# Reshaping a nanobody against a GST N-terminal domain

Our target is a GST N-terminal domain-containing protein: MVKPVIYTTPTCQFCKMAKAFFQEKGVAYEEKDVVSDLQARQEMVDKSGQLGVPVITIGDNVIVGFDRHALEHLLEEK

Our starting nanobody is: QVQLVETGGGLVQAGGSLRLSCAASGNTSSLKLMGWFRQAPGKQRELVAAIINYRDLVYADSVKGRFTISRDNTKGSVYLQMNSLKPEDTAVYYCAADKDPYYAYGYAYWGRGTQVTVSS

Backbone model:
Amino acid sequence: MVKPVIYTTPTCQFCKMAKAFFQEKGVAYEEKDVVSDLQARQEMVDKSGQLGVPVITIGDNVIVGFDRHALEHLLEEK
Amino acid sequence: QVQLVETGGGLVQAGGSLRLSCAASGNTSSLKLMGWFRQAPGKQRELVAAIINYRDLVYADSVKGRFTISRDNTKGSVYLQMNSLKPEDTAVYYCAADKDPYYAYGYAYWGRGTQVTVSS
């Protein structure tokens, strides 16, 4: 499984929930802060077509917002 | 408490230019995002360009170098200058605004949209 990437801001509560979800599942992830890292902001826009966080990528899958059921499904796939 | 009204859409030939305007009225002083989204038939709405915190510009990669977003801070109006238009730019263009530039669950204010059609 490709390591998840989470695009975040420092004050985003749903981003905190998404990180907690991956920690609960024991899944290592990469975090990119789109306020301090404008290249990451452009990556997020290019992948998701919008500016809202969290944006979570697992391989080719792009999830806008924190959707626990969608993430659980993706983590169960091989 | 914020109303957004788009103008300037229309029909134009490929290679042509259009200028969209978004007039904002109401309690606009707390808005930290103003920008443009577009939706073509059968496609998801996508960001075109936005101004974050009054001066930080972001563009979709597909429009960089062709489109320019600007703001008249006196009037609170936002403009989109669209040059070198292509048929793939055909869409309804929406003005949007919010207090939170990075909110994923929908912005608070949207205009009704203006149609842009680019013929070959």

We number each chain sequentially, without an antibody numbering scheme. Swapped residues always belong to the binder, and the partners we name belong to the target.

Let's look at the site. A target loop running through Gly49, Leu51 and Val53 meets the binder's framework, CDR2 and CDR3. Nearby, the target's helices present Phe14, Arg41 and Gln42. Every structure and binding outcome here comes from a model, and none has been measured.

## 1. Positions 58 and 103

We begin with histidine in place of Val58, which rests against Leu51, and tryptophan in place of Tyr103, which grazes Gly52. Together they make predicted binding much weaker. No reliable complex emerges. A polar ring may suit the leucine poorly, but either swap could be responsible.

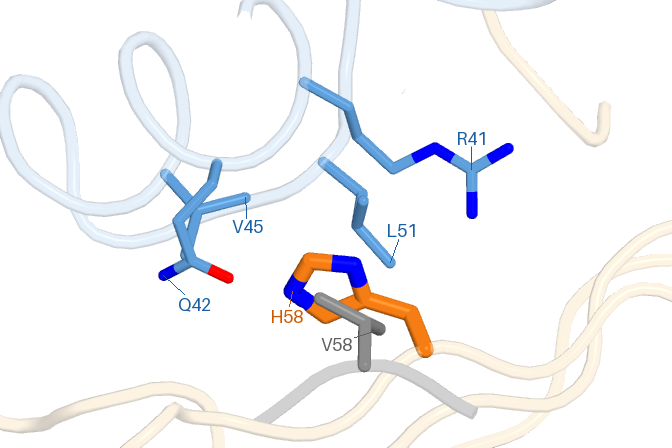
Histidine at 58 near the target's Arg41, Val45 and Leu51, with the old side chain gray, the new one orange and target residues blue. Only one of the repeated predictions is pictured each time, with dashes for its possible hydrogen bonds; the discussion ignores those that don't recur across predictions.

## 2. Positions 56, 58, 102 and 105

Next comes tyrosine in place of Asp56, Arg41's salt-bridge partner, and leucine in place of Val58, beside Leu51. Isoleucine replaces Tyr102, which touches Thr9, Val34 and Leu51 and hydrogen-bonds to Arg41 and Val53. Asparagine replaces Tyr105, which touches Phe14 and Gly65 and bonds to Phe66's backbone.

This variant is a far worse predicted binder than the working design. Its placement is uncertain, perhaps because so many contacts are disturbed together.

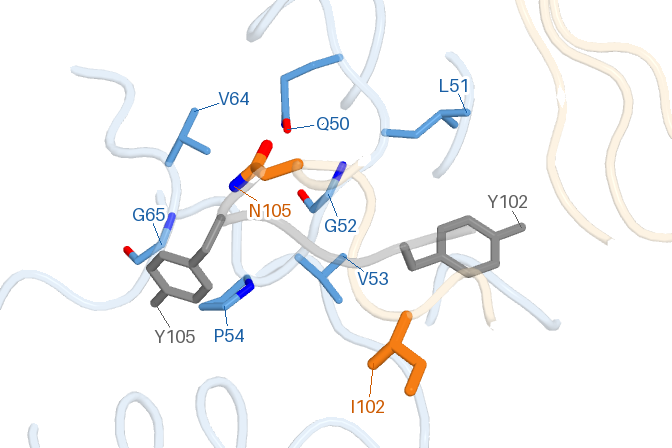
Ile102 and Asn105, overlaid on the earlier pose, near the target's Leu51, Val53 and Gly65.

## 3. Positions 56 and 105

Now take alanine in place of Asp56, opposite Arg41, and methionine in place of Tyr105, beside Phe14. Against the working design, the predicted advantage goes heavily to the working design. The model cannot settle on a complex. Alanine cannot form the salt bridge, a plausible cost that this pair doesn't isolate.

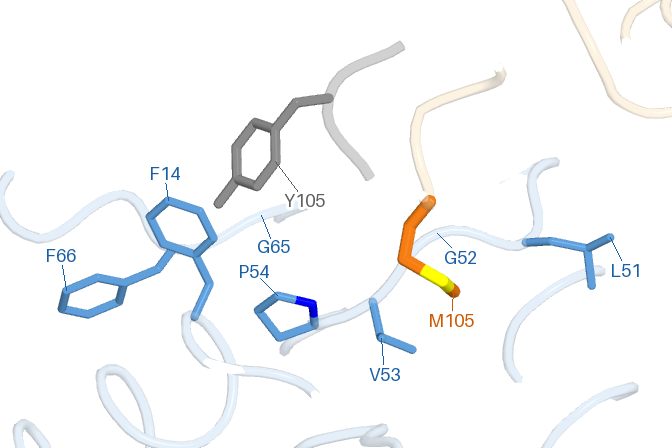
Met105, overlaid on the earlier pose, near the target's Phe14, Gly65 and Phe66.

## 4. Position 33

In CDR1 we try lysine in place of Leu33, which just brushes Leu51. This swap makes modelled binding much weaker, and no dependable binding mode remains. A charge is probably unwelcome beside that hydrophobic side chain.

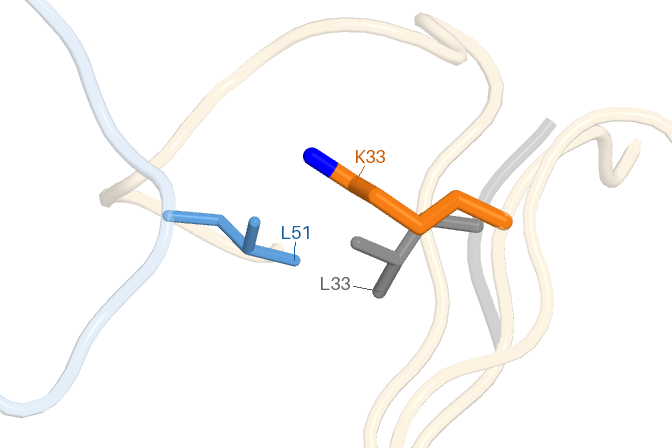
Lys33, overlaid on the earlier pose, near the target's Leu51.

## 5. Positions 33, 102, 103 and 105

Here phenylalanine goes in place of both Leu33, near Leu51, and Tyr102, which hydrogen-bonds to Arg41. Serine replaces Tyr103, near Gly52, and glycine replaces Tyr105, against Phe14. The variant is a better predicted binder and becomes the working design.

Phe33 now sits against Leu51, while the binder's Ile52 lets go of it. Phe102 loses Arg41 but keeps its other partners. Ser103 still grazes Gly52, and Gly105 has no lasting contact. Nonpolar cover for Leu51 may help, though no single swap can claim the gain.

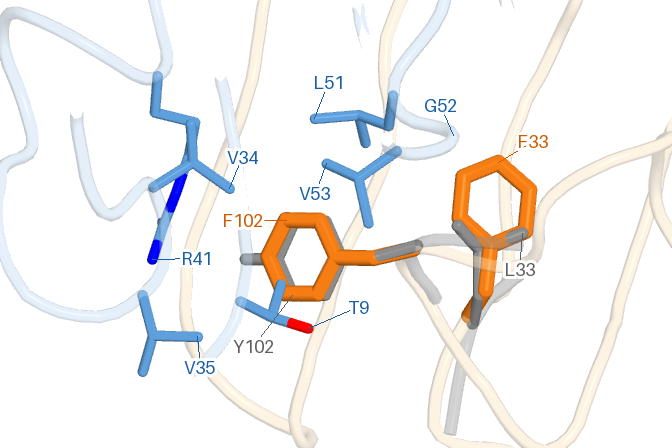
Phe102 and Phe33 with the target's Thr9, Val34, Arg41 and Leu51.

## 6. Position 102

Consider tryptophan in place of Phe102, which lies among Thr9, Val34 and Leu51. The predicted comparison is roughly a tie, so we keep phenylalanine. Tryptophan preserves the backbone bond to Val53 and also reaches Val35 and Arg41. The pocket seems to accept a larger ring without rewarding it.

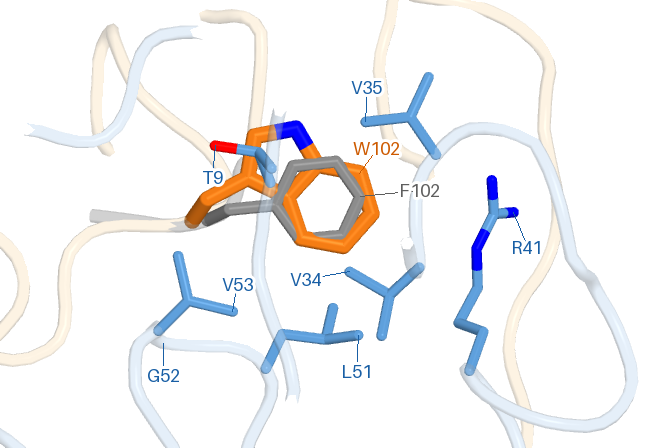
Trp102 among the target's Thr9, Val34, Val35, Arg41 and Leu51.

## 7. Positions 56, 58, 59 and 102

We put tyrosine in place of Asp56, Arg41's partner, and lysine in place of Val58, which began beside Leu51. Phenylalanine replaces Tyr59, whose backbone bonds to Gln42, and arginine replaces Phe102 in its pocket.

These swaps make expected binding far weaker, with no trustworthy arrangement of the chains. Removing an acid and adding two positive charges near Arg41 could well be repulsive.

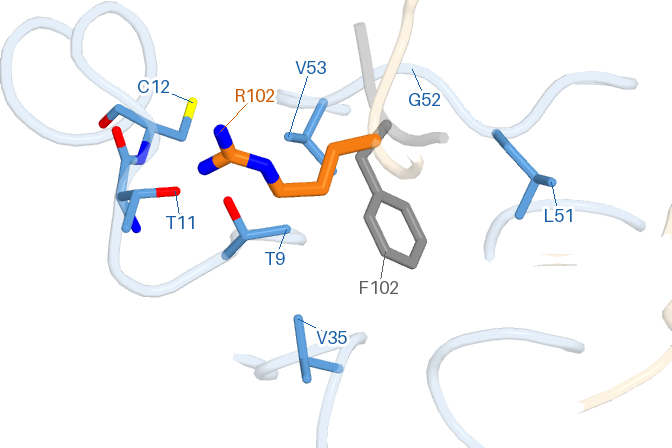
Arg102, overlaid on the earlier pose, near the target's Thr9, Val35 and Leu51.

## 8. Position 107

What about tryptophan in place of Tyr107, which skims Leu51 and Gly52? The variant is a much worse predicted binder than the working design. Yet Trp107 makes fuller contact with Leu51, so the contacts don't explain this result.

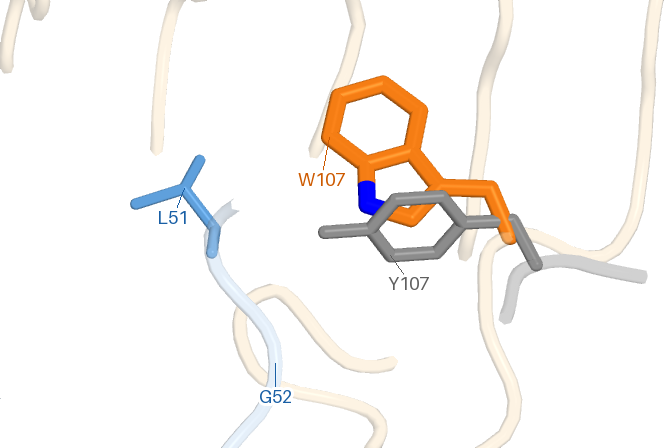
Trp107 beside the target's Leu51 and Gly52.

## 9. Positions 53 and 104

Next is phenylalanine in place of Asn53, which has no steady partner, and serine in place of Ala104, now lightly touching Phe14 and Val53. The predicted advantage goes to the variant, our new working design.

Ser104 nestles against Phe14 and hydrogen-bonds to Val53's backbone, while Phe53 only grazes Arg41. The binder's Phe102 gains contact with Arg41 and Val53, and its Lys64 loses a bond to Gln42. The serine hydroxyl may steady CDR3, but we haven't separated the swaps.

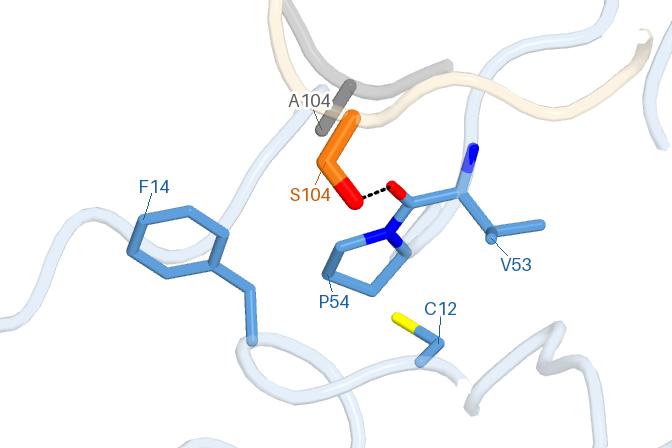
Ser104 with the target's Cys12, Phe14, Val53 and Pro54.

## 10. Positions 33, 101, 102 and 107

Threonine goes in place of both Phe33, against Leu51, and Pro101, which skims it. Proline replaces Phe102 in the pocket, and histidine replaces Tyr107, near Leu51 and Gly52. This makes computed binding much weaker, and the model finds no convincing fit. Proline lacks both an aromatic ring and a backbone NH, so it is one likely culprit.

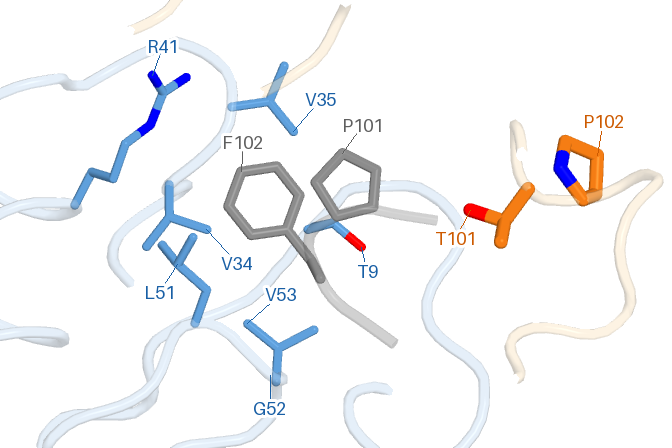
Pro102 and Thr101, overlaid on the earlier pose, near the target's Val34, Leu51 and Val53.

## 11. Position 104

Try threonine in place of Ser104, which contacts Phe14 and bonds to Val53. The variant is about as good a predicted binder as the working design, and serine stays. Threonine keeps both interactions, presumably because it is also small and carries a hydroxyl, although the binder's Phe102 eases away from Arg41 and Val53.

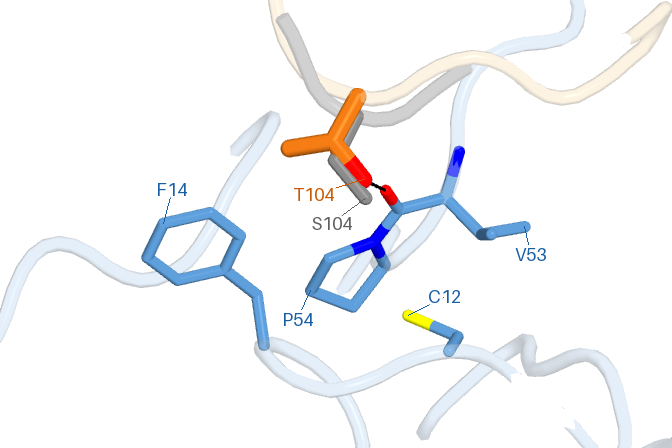
Thr104 with the target's Cys12, Phe14, Val53 and Pro54.

## 12. Positions 56 and 104

Now we have tyrosine in place of Asp56, paired with Arg41, and tryptophan in place of Ser104, bonded to Val53. The predictions strongly favor the working design.

Tyr56 merely brushes Arg41. Trp104 spreads across Phe14, Gly52, Val64 and Gly65 but loses the hydrogen bond, and the binder's Phe102 no longer presses on Val53. The added surface apparently cannot replace the lost polar interactions.

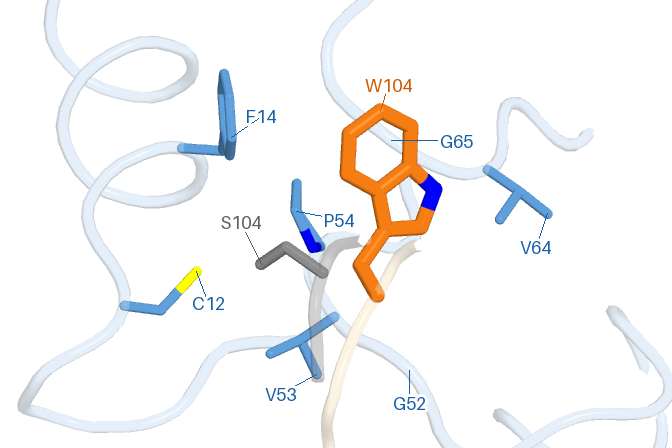
Trp104 with the target's Phe14, Gly52, Val64 and Gly65.

## 13. Position 105

Here is glutamate in place of Gly105, which has no lasting target contact. The swap makes predicted binding stronger, and we carry it forward. Glu105 only brushes Phe14, too little to explain the gain. Replacing glycine might restrain the loop, but that is a guess.

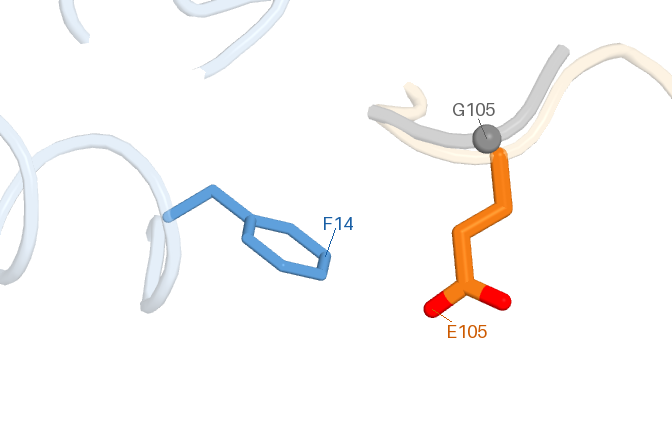
Glu105 near the target's Phe14.

## 14. Positions 52, 59, 102 and 107

We take leucine in place of Ile52, against Arg41, and aspartate in place of Tyr59, bonded to Gln42. Tyrosine replaces Phe102 in the pocket, and threonine replaces Tyr107, near Leu51. This variant is a far worse modelled binder than the working design.

Leu52 adds Leu51, Asp59 keeps the backbone bond, and Tyr102 hydrogen-bonds to Arg41. But the binder shifts, Thr107 loses touch with the target, and the binder's Ser104 leaves Phe14. That rearrangement may outweigh the new contacts.

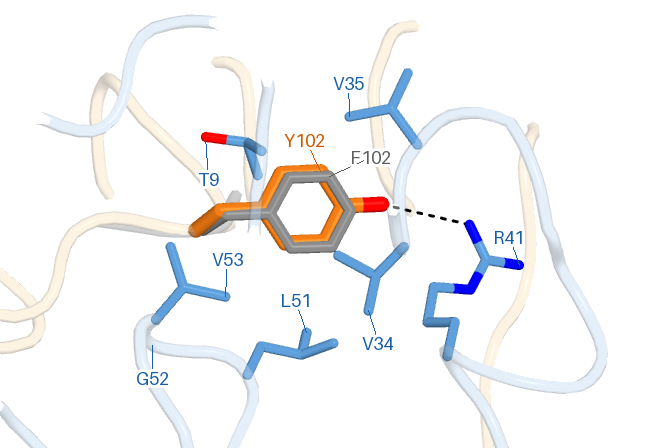
Tyr102 among the target's Thr9, Val34, Arg41 and Leu51.

## 15. Positions 52, 59, 102 and 107

At the same positions, tyrosine goes in place of both Ile52, against Arg41, and Phe102, in the pocket. Isoleucine replaces Tyr59, by Gln42, and phenylalanine replaces Tyr107, by Leu51. The predicted advantage lies with the working design, by a wide margin. The docking is too uncertain to read, though a ring at 52 might crowd the interface.

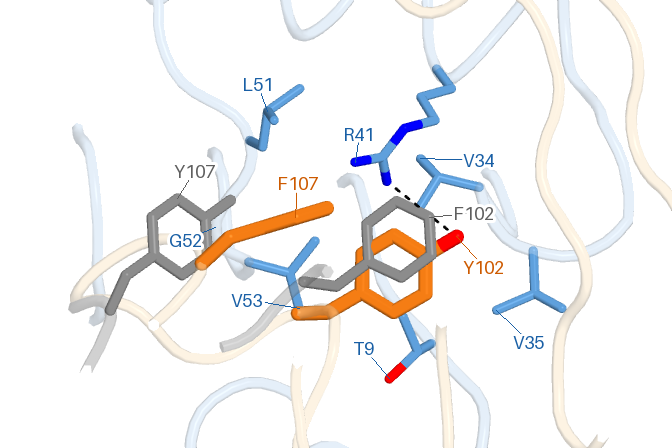
Tyr102 and Phe107 with the target's Val34, Arg41, Leu51 and Gly52.

## 16. Positions 59 and 104

Take histidine in place of Tyr59, whose backbone bonds to Gln42, and threonine in place of Ser104, bonded to Val53. The pair makes predicted binding weaker, so the working design stands.

His59 keeps its bond. Thr104 touches Phe14 and Val53 but loses its hydrogen bond, and the binder's Phe102 loses Arg41. Threonine alone was neutral earlier, so histidine or the changed surroundings may be responsible.

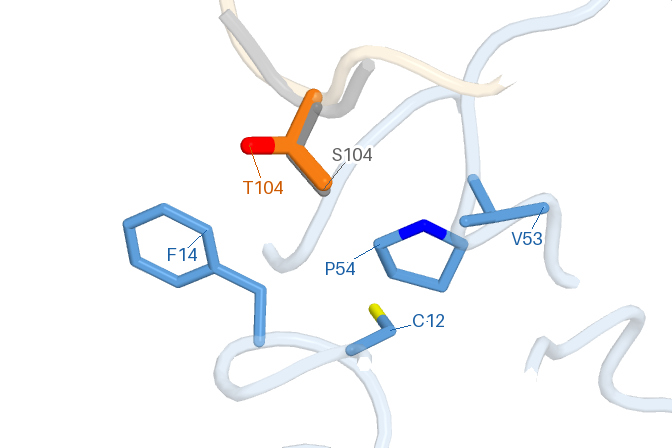
Thr104 beside the target's Cys12, Phe14, Val53 and Pro54.

## What this target wants

Our best design is number 13, which includes the swaps from designs 5 and 9: QVQLVETGGGLVQAGGSLRLSCAASGNTSSLKFMGWFRQAPGKQRELVAAIIFYRDLVYADSVKGRFTISRDNTKGSVYLQMNSLKPEDTAVYYCAADKDPFSSEGYAYWGRGTQVTVSS

It is predicted to bind far better than the start, and its interface is modelled with confidence.

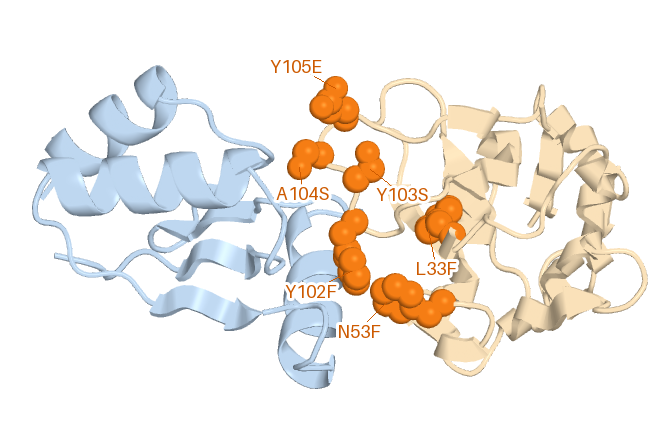
The final complex, with the target pale blue, the binder pale orange and side chains that differ from the start as orange spheres.

The predictions favor nonpolar cover for the target's Leu51, supplied by the binder's Phe33, Leu47 and Phe102. At 102 they favor an aromatic ring, phenylalanine or tryptophan, against the target's Thr9, Val34 and Val35. At 104 they favor a small hydroxyl side chain that touches Phe14 and bonds to Val53's backbone. At 105, glutamate does better than glycine, for unclear reasons.

Backbone bonds tie binder positions 47, 59 and 102 to the target's Gly49, Gln42 and Val53. The binder's Ile52 and Asp56 hold Arg41, and every design lacking that aspartate fares badly in the model, though always alongside other swaps.

The predictions argue against lysine at 33 and tryptophan at 107 and, less directly, against bulk at 104 or arginine and proline at 102. On this surface, extra contact alone does not promise better predicted binding.